# Reading an antibody interface with ribosomal protein bL21

The starting design is an antibody Fv modelled against a patch of strands and an adjoining loop on its target, the bacterial large ribosomal subunit protein bL21. All structures and binding outcomes here are computed, not measured.

Target sequence: MYAIIQTGGKQYRVENGTRLSVEKLPQELGAEVQIPEVLLINGDNGSGLQIGQPFVANSKVVAKVVRHFRADKVIIFKKRSKKGYKKMQGHRQNLTEIEVKEISL

Starting design: VH: EVQLVESGAEVKKPGSSVKVSCKASGYTFRTYLTHWVRQAPGQGLEWMGGIFLLIDEAYYAQKFQGRVTITADESTSTAYMELSSLRSEDTAVYYCARLLLQPGADKDVWGQGTTVTVSS VL: QSALTQPASVSGSLGQSVTISCTGTSSDLGKFLSNSWYQQHPGKAPNLMIYETTRQSGVSNRFSGSKSGNTASLTISGLQAEDEADYYCSSALSDVKFVFGGGTKLTVL

Here is the predicted structure of the unmutated complex.
């Protein structure tokens, strides 16, 4: 059984036990969070595919907050490095690691 | 405004193929299934298949398996239906649609229909 | 492939009521997830009227849907001239697969 969830404008395929990093969530470490935006659930053999329009009704995906952290620095070039347009920017994204605890209908 | 806009009418010879486009606007195209439904003159509605970009899967009615190919381009929010080995009985209006599948979901949306005429 | 049976035509007089039936075959009944009713005027795309028993936004309360066992029914009360159209039932076989009934031509006398 897996789900595709949406959080922070991004989409993620998850199963029970999946750990993933998402846009920073406000909940404290160890908090359980019900994910509100579930785009689909694909059940085990007999359950079949359930597709949201856009969100699956009566679905439940619960995740536990594992940690809050900042992503590694990435460097963004704005243009080609010609004629003095060499502008480099560092960017570090605030993230939350979560562990999926439950996927159910 | 949510809408689906299809490509223009086509006249084709038997044995050739046709590719109809369906451009979506006003919603996040990849998170909804886009369906194809045809209607021959004086006949009923016939579901052909659909595509779901979220998981990159296409679905086909058994009748059309092997002759229809449904694709989409997320960057243009456009679905395509290609029907090959055309016969006179493939003369029909071809609709794309976003069909309502569950309670509390968003509205049904239909394209205006594309007339495909297969004649010698 | 057609798992839904509708009468080919029905008729009624202005102001009367008509009911259009849609019956699933036993071979497909365990797979039906939902039922819908569409109205189609000549030269136009189908218009969803009823999802299960819920009227869609802008649909007159003269239209009502009901479902019992493997049969769905569309009832149109207070018939008006603009109700003359083709009516299709549909069912989801899964979240991704659909089937339409053969359609019913309503004539308003």
């Amino acid at each position: 059984m897996y789900a595709i969830i949406q959080t922070g404008g991004k989409q993620y395929r998850v199963e029970n036990g999946t750990r993933l990093s998402v846009e920073k969530l406000p909940q404290e470490l160890g908090a359980e969070v019900q994910i509100p935006e579930v785009l689909l659930i694909n059940g085990d053999n007999g359950s079949g595919l359930q597709i949201g329009q856009p969100f699956v009704a009566n679905s439940k995906v619960v995740a536990k907050v594992v940690r809050h952290f900042r992503a590694d620095k990435v460097i963004i070039f704005k243009k080609r490095s010609k004629k003095g347009y060499k502008k480099m920017q560092g960017h570090r994204q605030n993230l939350t690691e979560i562990e999926v605890k439950e996927i159910s209908l | 405004e949510v809408q689906l806009v299809e490509s223009g009418a086509e006249v084709k010879k038997p044995g050739s193929s046709v590719k109809v486009s369906c451009k979506a606007s006003g919603y996040t195209f990849r998170t909804y299934l886009t369906h194809w439904v045809r209607q021959a003159p004086g006949q009923g509605l016939e579901w052909m298949g659909g595509i779901f970009l979220l998981i990159d899967e296409a679905y086909y009615a058994q009748k059309f398996q092997g002759r229809v190919t449904i694709t989409a381009d997320e960057s243009t929010s456009t679905a395509y239906m290609e029907l090959s080995s055309l016969r006179s009985e493939d003369t029909a209006v071809y609709y794309c649609a976003r069909l309502l599948l569950q309670p509390g979901a968003d509205k049904d949306v239909w394209g205006q229909g594309t007339t495909v005429t297969v004649s010698s | 492939q057609s798992a839904l049976t509708q009468p080919a035509s029905v008729s009624g007089s202005l102001g009367q009521s008509v009911t259009i039936s849609c019956t699933g075959t036993s071979s497909d009944l365990g797979k039906f997830l939902s039922n819908s009713w569409y109205q189609q005027h000549p030269g136009k795309a189908p218009n969803l009227m009823i999802y299960e028993t819920t009227r869609q936004s802008g649909v007159s309360n003269r239209f009502s849907g009901s479902k019992s066992g493997n049969t769905a029914s569309l009832t149109i009360s207070g018939l008006q001239a603009e109700d003359e159209a083709d009516y299709y039932c549909s069912s989801a076989l899964s979240d991704v697969k659909f089937v339409f009934g053969g359609g019913t031509k309503l004539t308003v006398l």

HC and LC mark the antibody's heavy and light chains, each numbered sequentially. Residues without either label belong to the target.

In CDR-H2, HC Phe52, HC Leu54 and HC Ile55 cover the target's hydrophobic strand residues Ile4, Leu39, Leu40, Leu49 and Ile51. CDR-H3 gathers around the loop at Gln53, CDR-H1 reaches from Gln11 to Pro54, and CDR-L3 lies along Leu49 to Ile51. Each design is compared with the incumbent, the best design so far.

## The heavy chain at the Gln53 loop

HC L101T replaces a CDR-H3 leucine that rests against Gln53 and hydrogen-bonds to it through its own backbone. There is reason to expect stronger binding, and this design becomes the incumbent. The threonine lies against Ile51, HC Leu33 engages Ile51 and Gln53, and HC Gln102 bonds to the Gly52 backbone, although HC Ala105 leaves Gln53. A smaller side chain may let its neighbours settle closer.

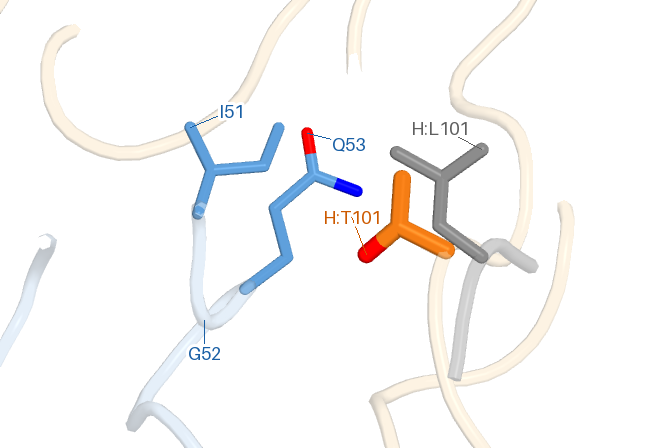
HC L101T, with the old side chain gray, the new one orange, and target Ile51, Gly52 and Gln53 blue. The close-ups each come from a single predicted structure, whose polar contacts are dashed; the text follows the consensus of the predictions, so the two can differ.

HC T101L restores the leucine while HC D106T replaces an aspartate that touches Pro54 and pairs backbones with Gln53. With both, the binder likely ranks alongside the incumbent, which stays. Both new residues contact Gln53, but the bonds just gained by HC Leu33 and HC Gln102 disappear. The new threonine may offset the reversion.

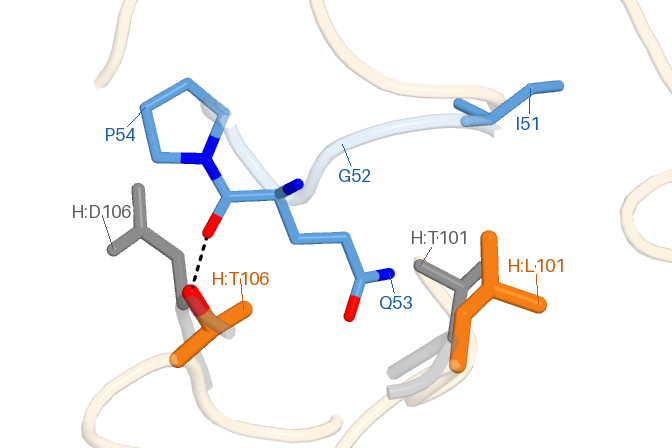
HC T101L and HC D106T beside target Ile51 to Pro54.

HC Q102V removes a glutamine that hydrogen-bonds to the backbone of Gly52, Phe55 and Ala57. Binding is predicted to be far looser, and no reliable bound arrangement emerges. Valine's short, nonpolar side chain cannot supply those bonds, a plausible cause.

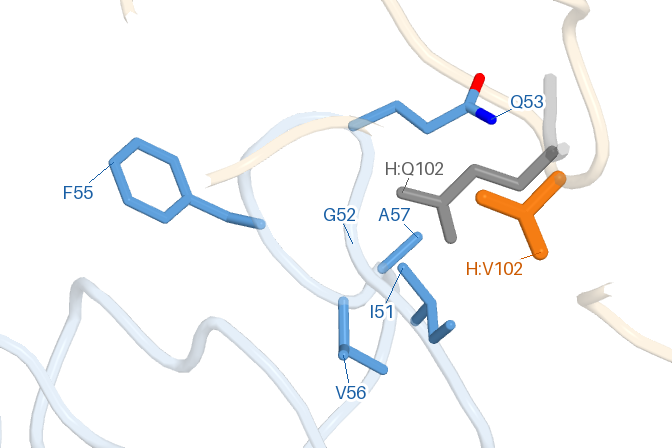
HC Q102V near target Gly52, Phe55 and Ala57.

HC Y32R replaces a CDR-H1 ring lying against Gln53 and Pro54. Should it be made, recognition is expected to continue essentially unaltered, so tyrosine stays. Arginine keeps the Gln53 contact, and new CDR-H3 contacts with that residue may balance those HC Leu33 loses.

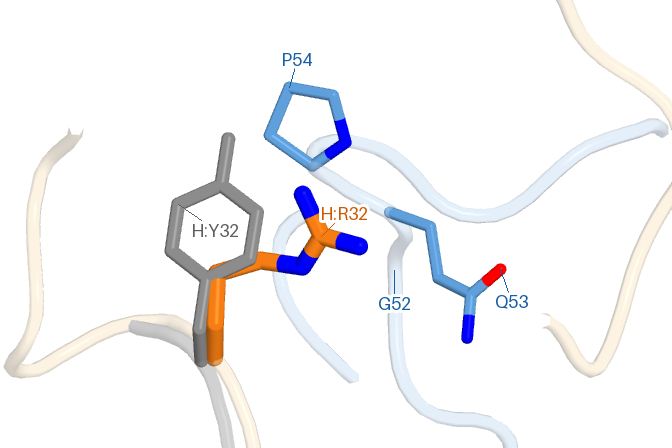
HC Y32R beside target Gly52, Gln53 and Pro54.

## The strands and their margins

LC D95Q changes a CDR-L3 aspartate that touches Leu49, Gln50 and Ile51 and bonds to the Ile51 backbone. Introducing it is predicted to raise binding, and it joins HC L101T in the incumbent. Glutamine has the same partners, so the contacts do not explain the gain. Perhaps a neutral amide is easier to bury than a charge.

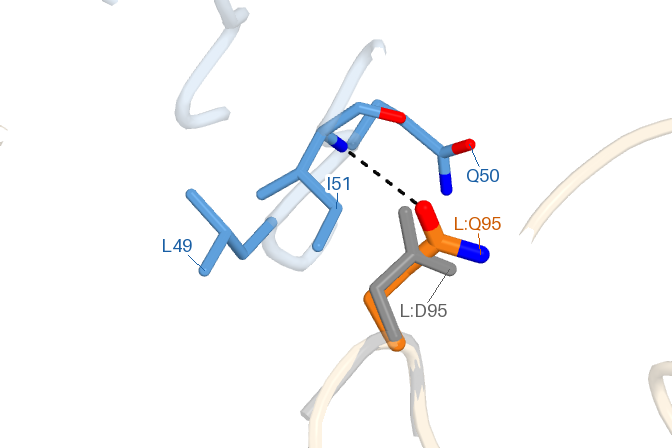
LC D95Q along target Leu49, Gln50 and Ile51.

HC L54I reshapes the CDR-H2 leucine nestled among Ile4, Leu39 and Leu40. In summary, the prediction is a large setback. Isoleucine keeps Ile4 and Leu40 but misses Leu39, and HC Leu99 loses its bond to Gln53. Branching nearer the backbone seems to spoil the fit despite similar hydrophobicity.

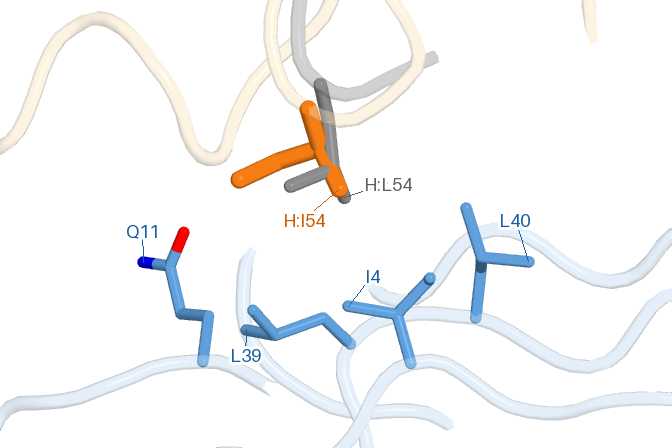
HC L54I among target Ile4, Leu39 and Leu40.

HC T31S removes a methyl group from a CDR-H1 threonine that only grazes Gln11, Leu39 and Gln53. There is reason to expect weaker binding. Serine gains a hydrogen bond to Gln11, so the contacts leave this decline unexplained.

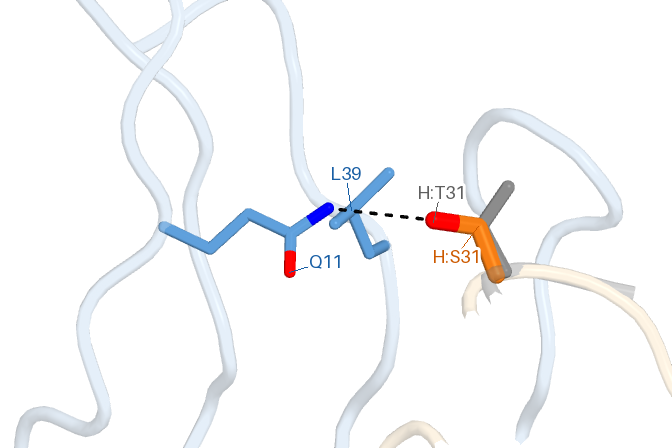
HC T31S near target Gln11 and Leu39.

HC Y32V and HC I55A shrink side chains resting on Gln53 and Leu40, respectively. With both, the binder likely ranks far below the incumbent. Its placement is too uncertain to read contacts from. Lost packing is a reasonable guess, but neither replacement can be blamed alone.

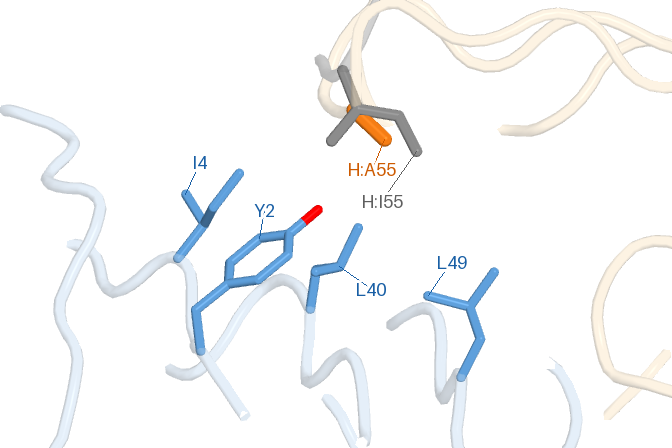
HC I55A near target Tyr2, Ile4, Leu40 and Leu49.

LC S94T alters a CDR-L3 serine with no consistent target contact. Predicted binding is about indistinguishable from the incumbent's, and serine stays. Threonine finds no lasting partner either, which probably explains the tolerance.

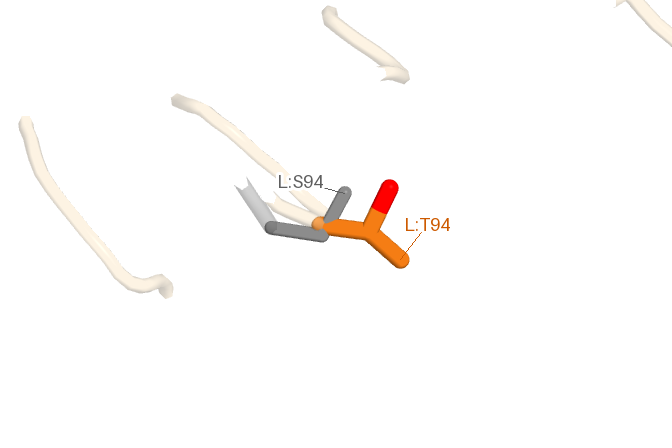
LC S94T, with no target residue near enough to draw.

HC L54H puts histidine in place of the leucine touching Ile4, Leu39 and Leu40. Should it be made, recognition is expected to deteriorate. Histidine reaches the same residues, but HC Arg30 loses its bond to Gln11, and HC Leu33 loses Ile51 and Gln53. A flat, polar ring probably suits this hydrophobic patch less well.

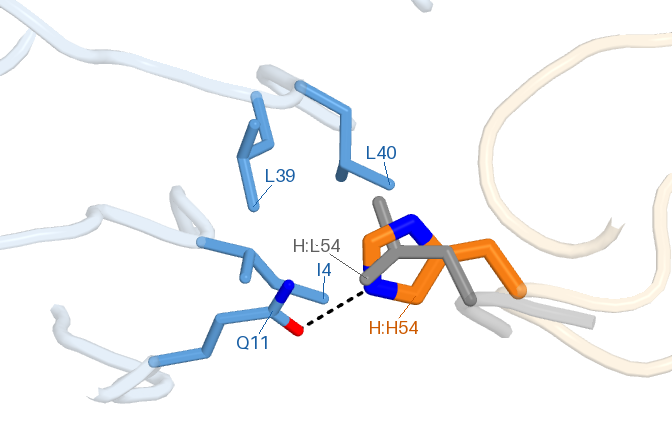
HC L54H among target Ile4, Gln11, Leu39 and Leu40.

## Along the target from Leu49 to Ala57

HC T31V changes the lightly engaged threonine near Gln11 and Leu39, while HC Q102M replaces the glutamine bonded to Gly52, Phe55 and Ala57. Introducing them is predicted to lower binding sharply. Valine packs against Gln11 and Leu39, and methionine merely leans on Gly52. Loss of the amide's bonds is a likely cause, consistent with HC Q102V, though the pair does not isolate it.

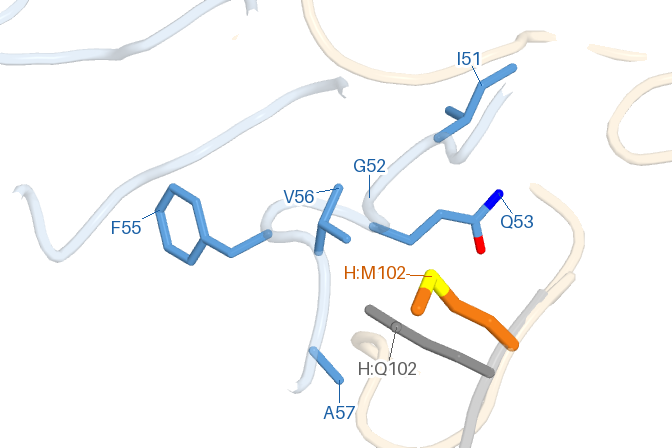
HC Q102M near target Gly52, Phe55 and Ala57.

HC D106E lengthens an aspartate that, in this incumbent, only brushes Gln53 and Pro54. The computed verdict is a neutral change, and aspartate stays. Glutamate is equally peripheral and keeps the charge, which may be why little happens.

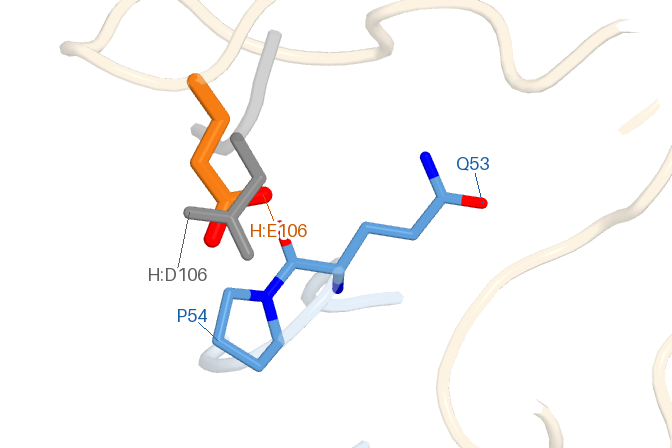
HC D106E beside target Gln53 and Pro54.

LC Q95L replaces the glutamine that follows Leu49 to Ile51 and bonds to the Ile51 backbone. There is reason to expect much weaker binding. No dependable complex is modelled. Leucine cannot form the side-chain hydrogen bond that aspartate and glutamine both make, suggesting that packing alone is insufficient here.

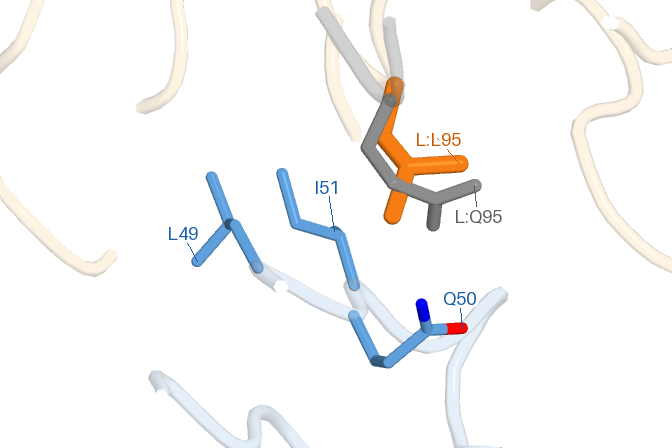
LC Q95L near target Leu49, Gln50 and Ile51.

LC Q95N shortens that glutamine, and HC L33V trims a CDR-H1 leucine that touches Ile51 and bonds through its backbone to Gln53. With both, the binder likely ranks below the incumbent. Asparagine bonds instead to Gln50 and the Leu49 backbone, while valine scarcely reaches Ile51. Either retreat from Ile51 could be responsible.

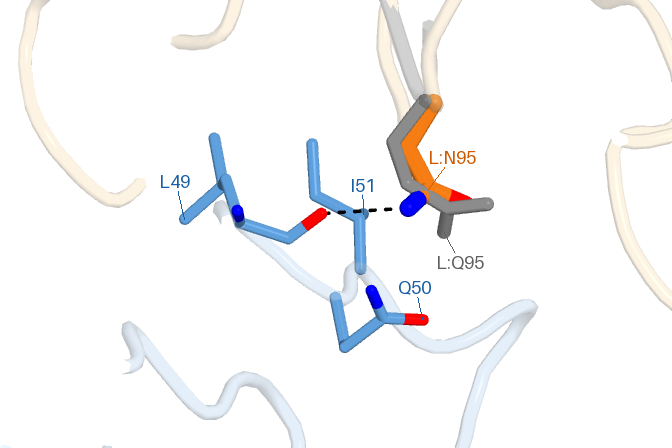
LC Q95N along target Leu49, Gln50 and Ile51.

## Across the heavy-chain footprint

HC F52L replaces a CDR-H2 ring lying on Leu40 and Ile51, and HC A105G trims a CDR-H3 alanine that skims Gly52 and Gln53. Predicted binding is tighter, and both enter the incumbent. Leucine keeps Ile51, glycine remains marginal, and HC Tyr32 regains Pro54. Less bulk may ease the fit, but the contacts give no clear explanation, and the credit belongs to the pair.

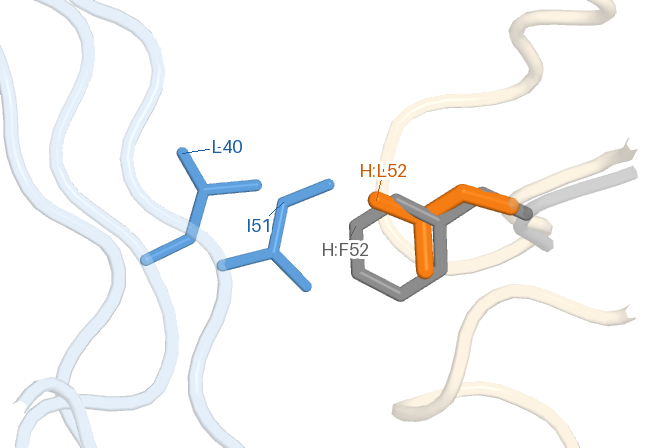
HC F52L beside target Leu40 and Ile51.

HC R30W replaces the CDR-H1 arginine bonded to Gln11, while HC G105M enlarges the glycine near Gln53. Should both be made, recognition is expected to deteriorate. Tryptophan lies against Gln11 and Leu39 without the hydrogen bond, and methionine meets Gln53 as HC Asp106 loses its backbone bond there. The added packing apparently fails to repay those losses, though the separate effects are unknown.

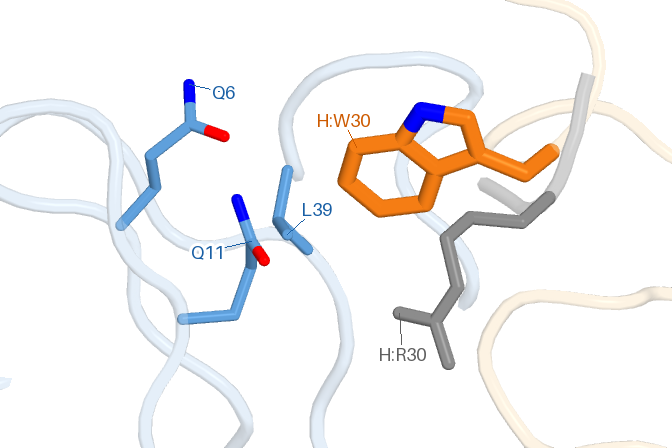
HC R30W near target Gln6, Gln11 and Leu39.

HC D106F replaces the aspartate, which now rests against Gln53 and pairs backbones with it. Introducing it is predicted to lower binding. Phenylalanine preserves these contacts, but HC Gln102 loses its bond to Ala57. The bulky ring may disturb the seating of CDR-H3.

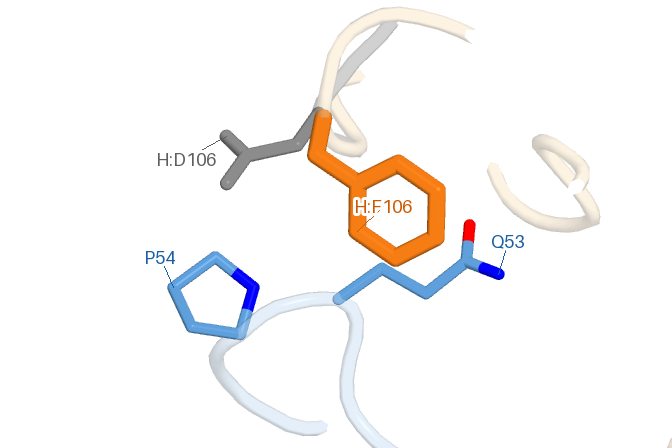
HC D106F beside target Gln53 and Pro54.

## The interface as a whole

The best design overall carries HC F52L, HC L101T, HC A105G and LC D95Q. It is predicted to bind far better than the start, with moderate confidence in its modelled interface.

Final design: VH: EVQLVESGAEVKKPGSSVKVSCKASGYTFRTYLTHWVRQAPGQGLEWMGGILLLIDEAYYAQKFQGRVTITADESTSTAYMELSSLRSEDTAVYYCARLLTQPGGDKDVWGQGTTVTVSS VL: QSALTQPASVSGSLGQSVTISCTGTSSDLGKFLSNSWYQQHPGKAPNLMIYETTRQSGVSNRFSGSKSGNTASLTISGLQAEDEADYYCSSALSQVKFVFGGGTKLTVL

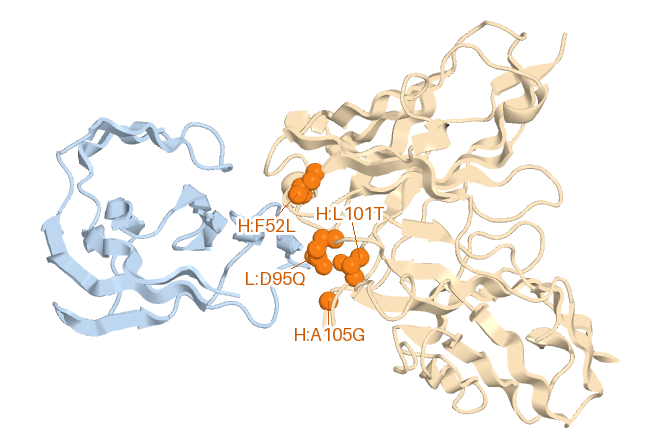
The final complex, with the target pale blue, the binder pale orange, and side chains that differ from the start as orange spheres.

The predictions favor a binder that combines hydrogen bonds to the target's backbone with closely fitted hydrophobic packing. Glutamine is preferred at HC position 102, reaching Phe55 and Ala57, and at LC position 95, reaching Ile51. HC Leu54 fits Ile4, Leu39 and Leu40, supported by HC Ile55, while CDR-H3 backbone bonds hold Gln53 and HC Arg30 meets Gln11. Threonine is favored at HC positions 31 and 101, and HC Leu52 with HC Gly105 as a pair.

HC Y32R, HC D106E and LC S94T appear tolerated. The predictions argue against nonpolar replacements for either glutamine, a beta-branched residue or polar ring at HC position 54, a bulky aromatic at HC position 106, and shrinking HC Tyr32 and HC Ile55 together.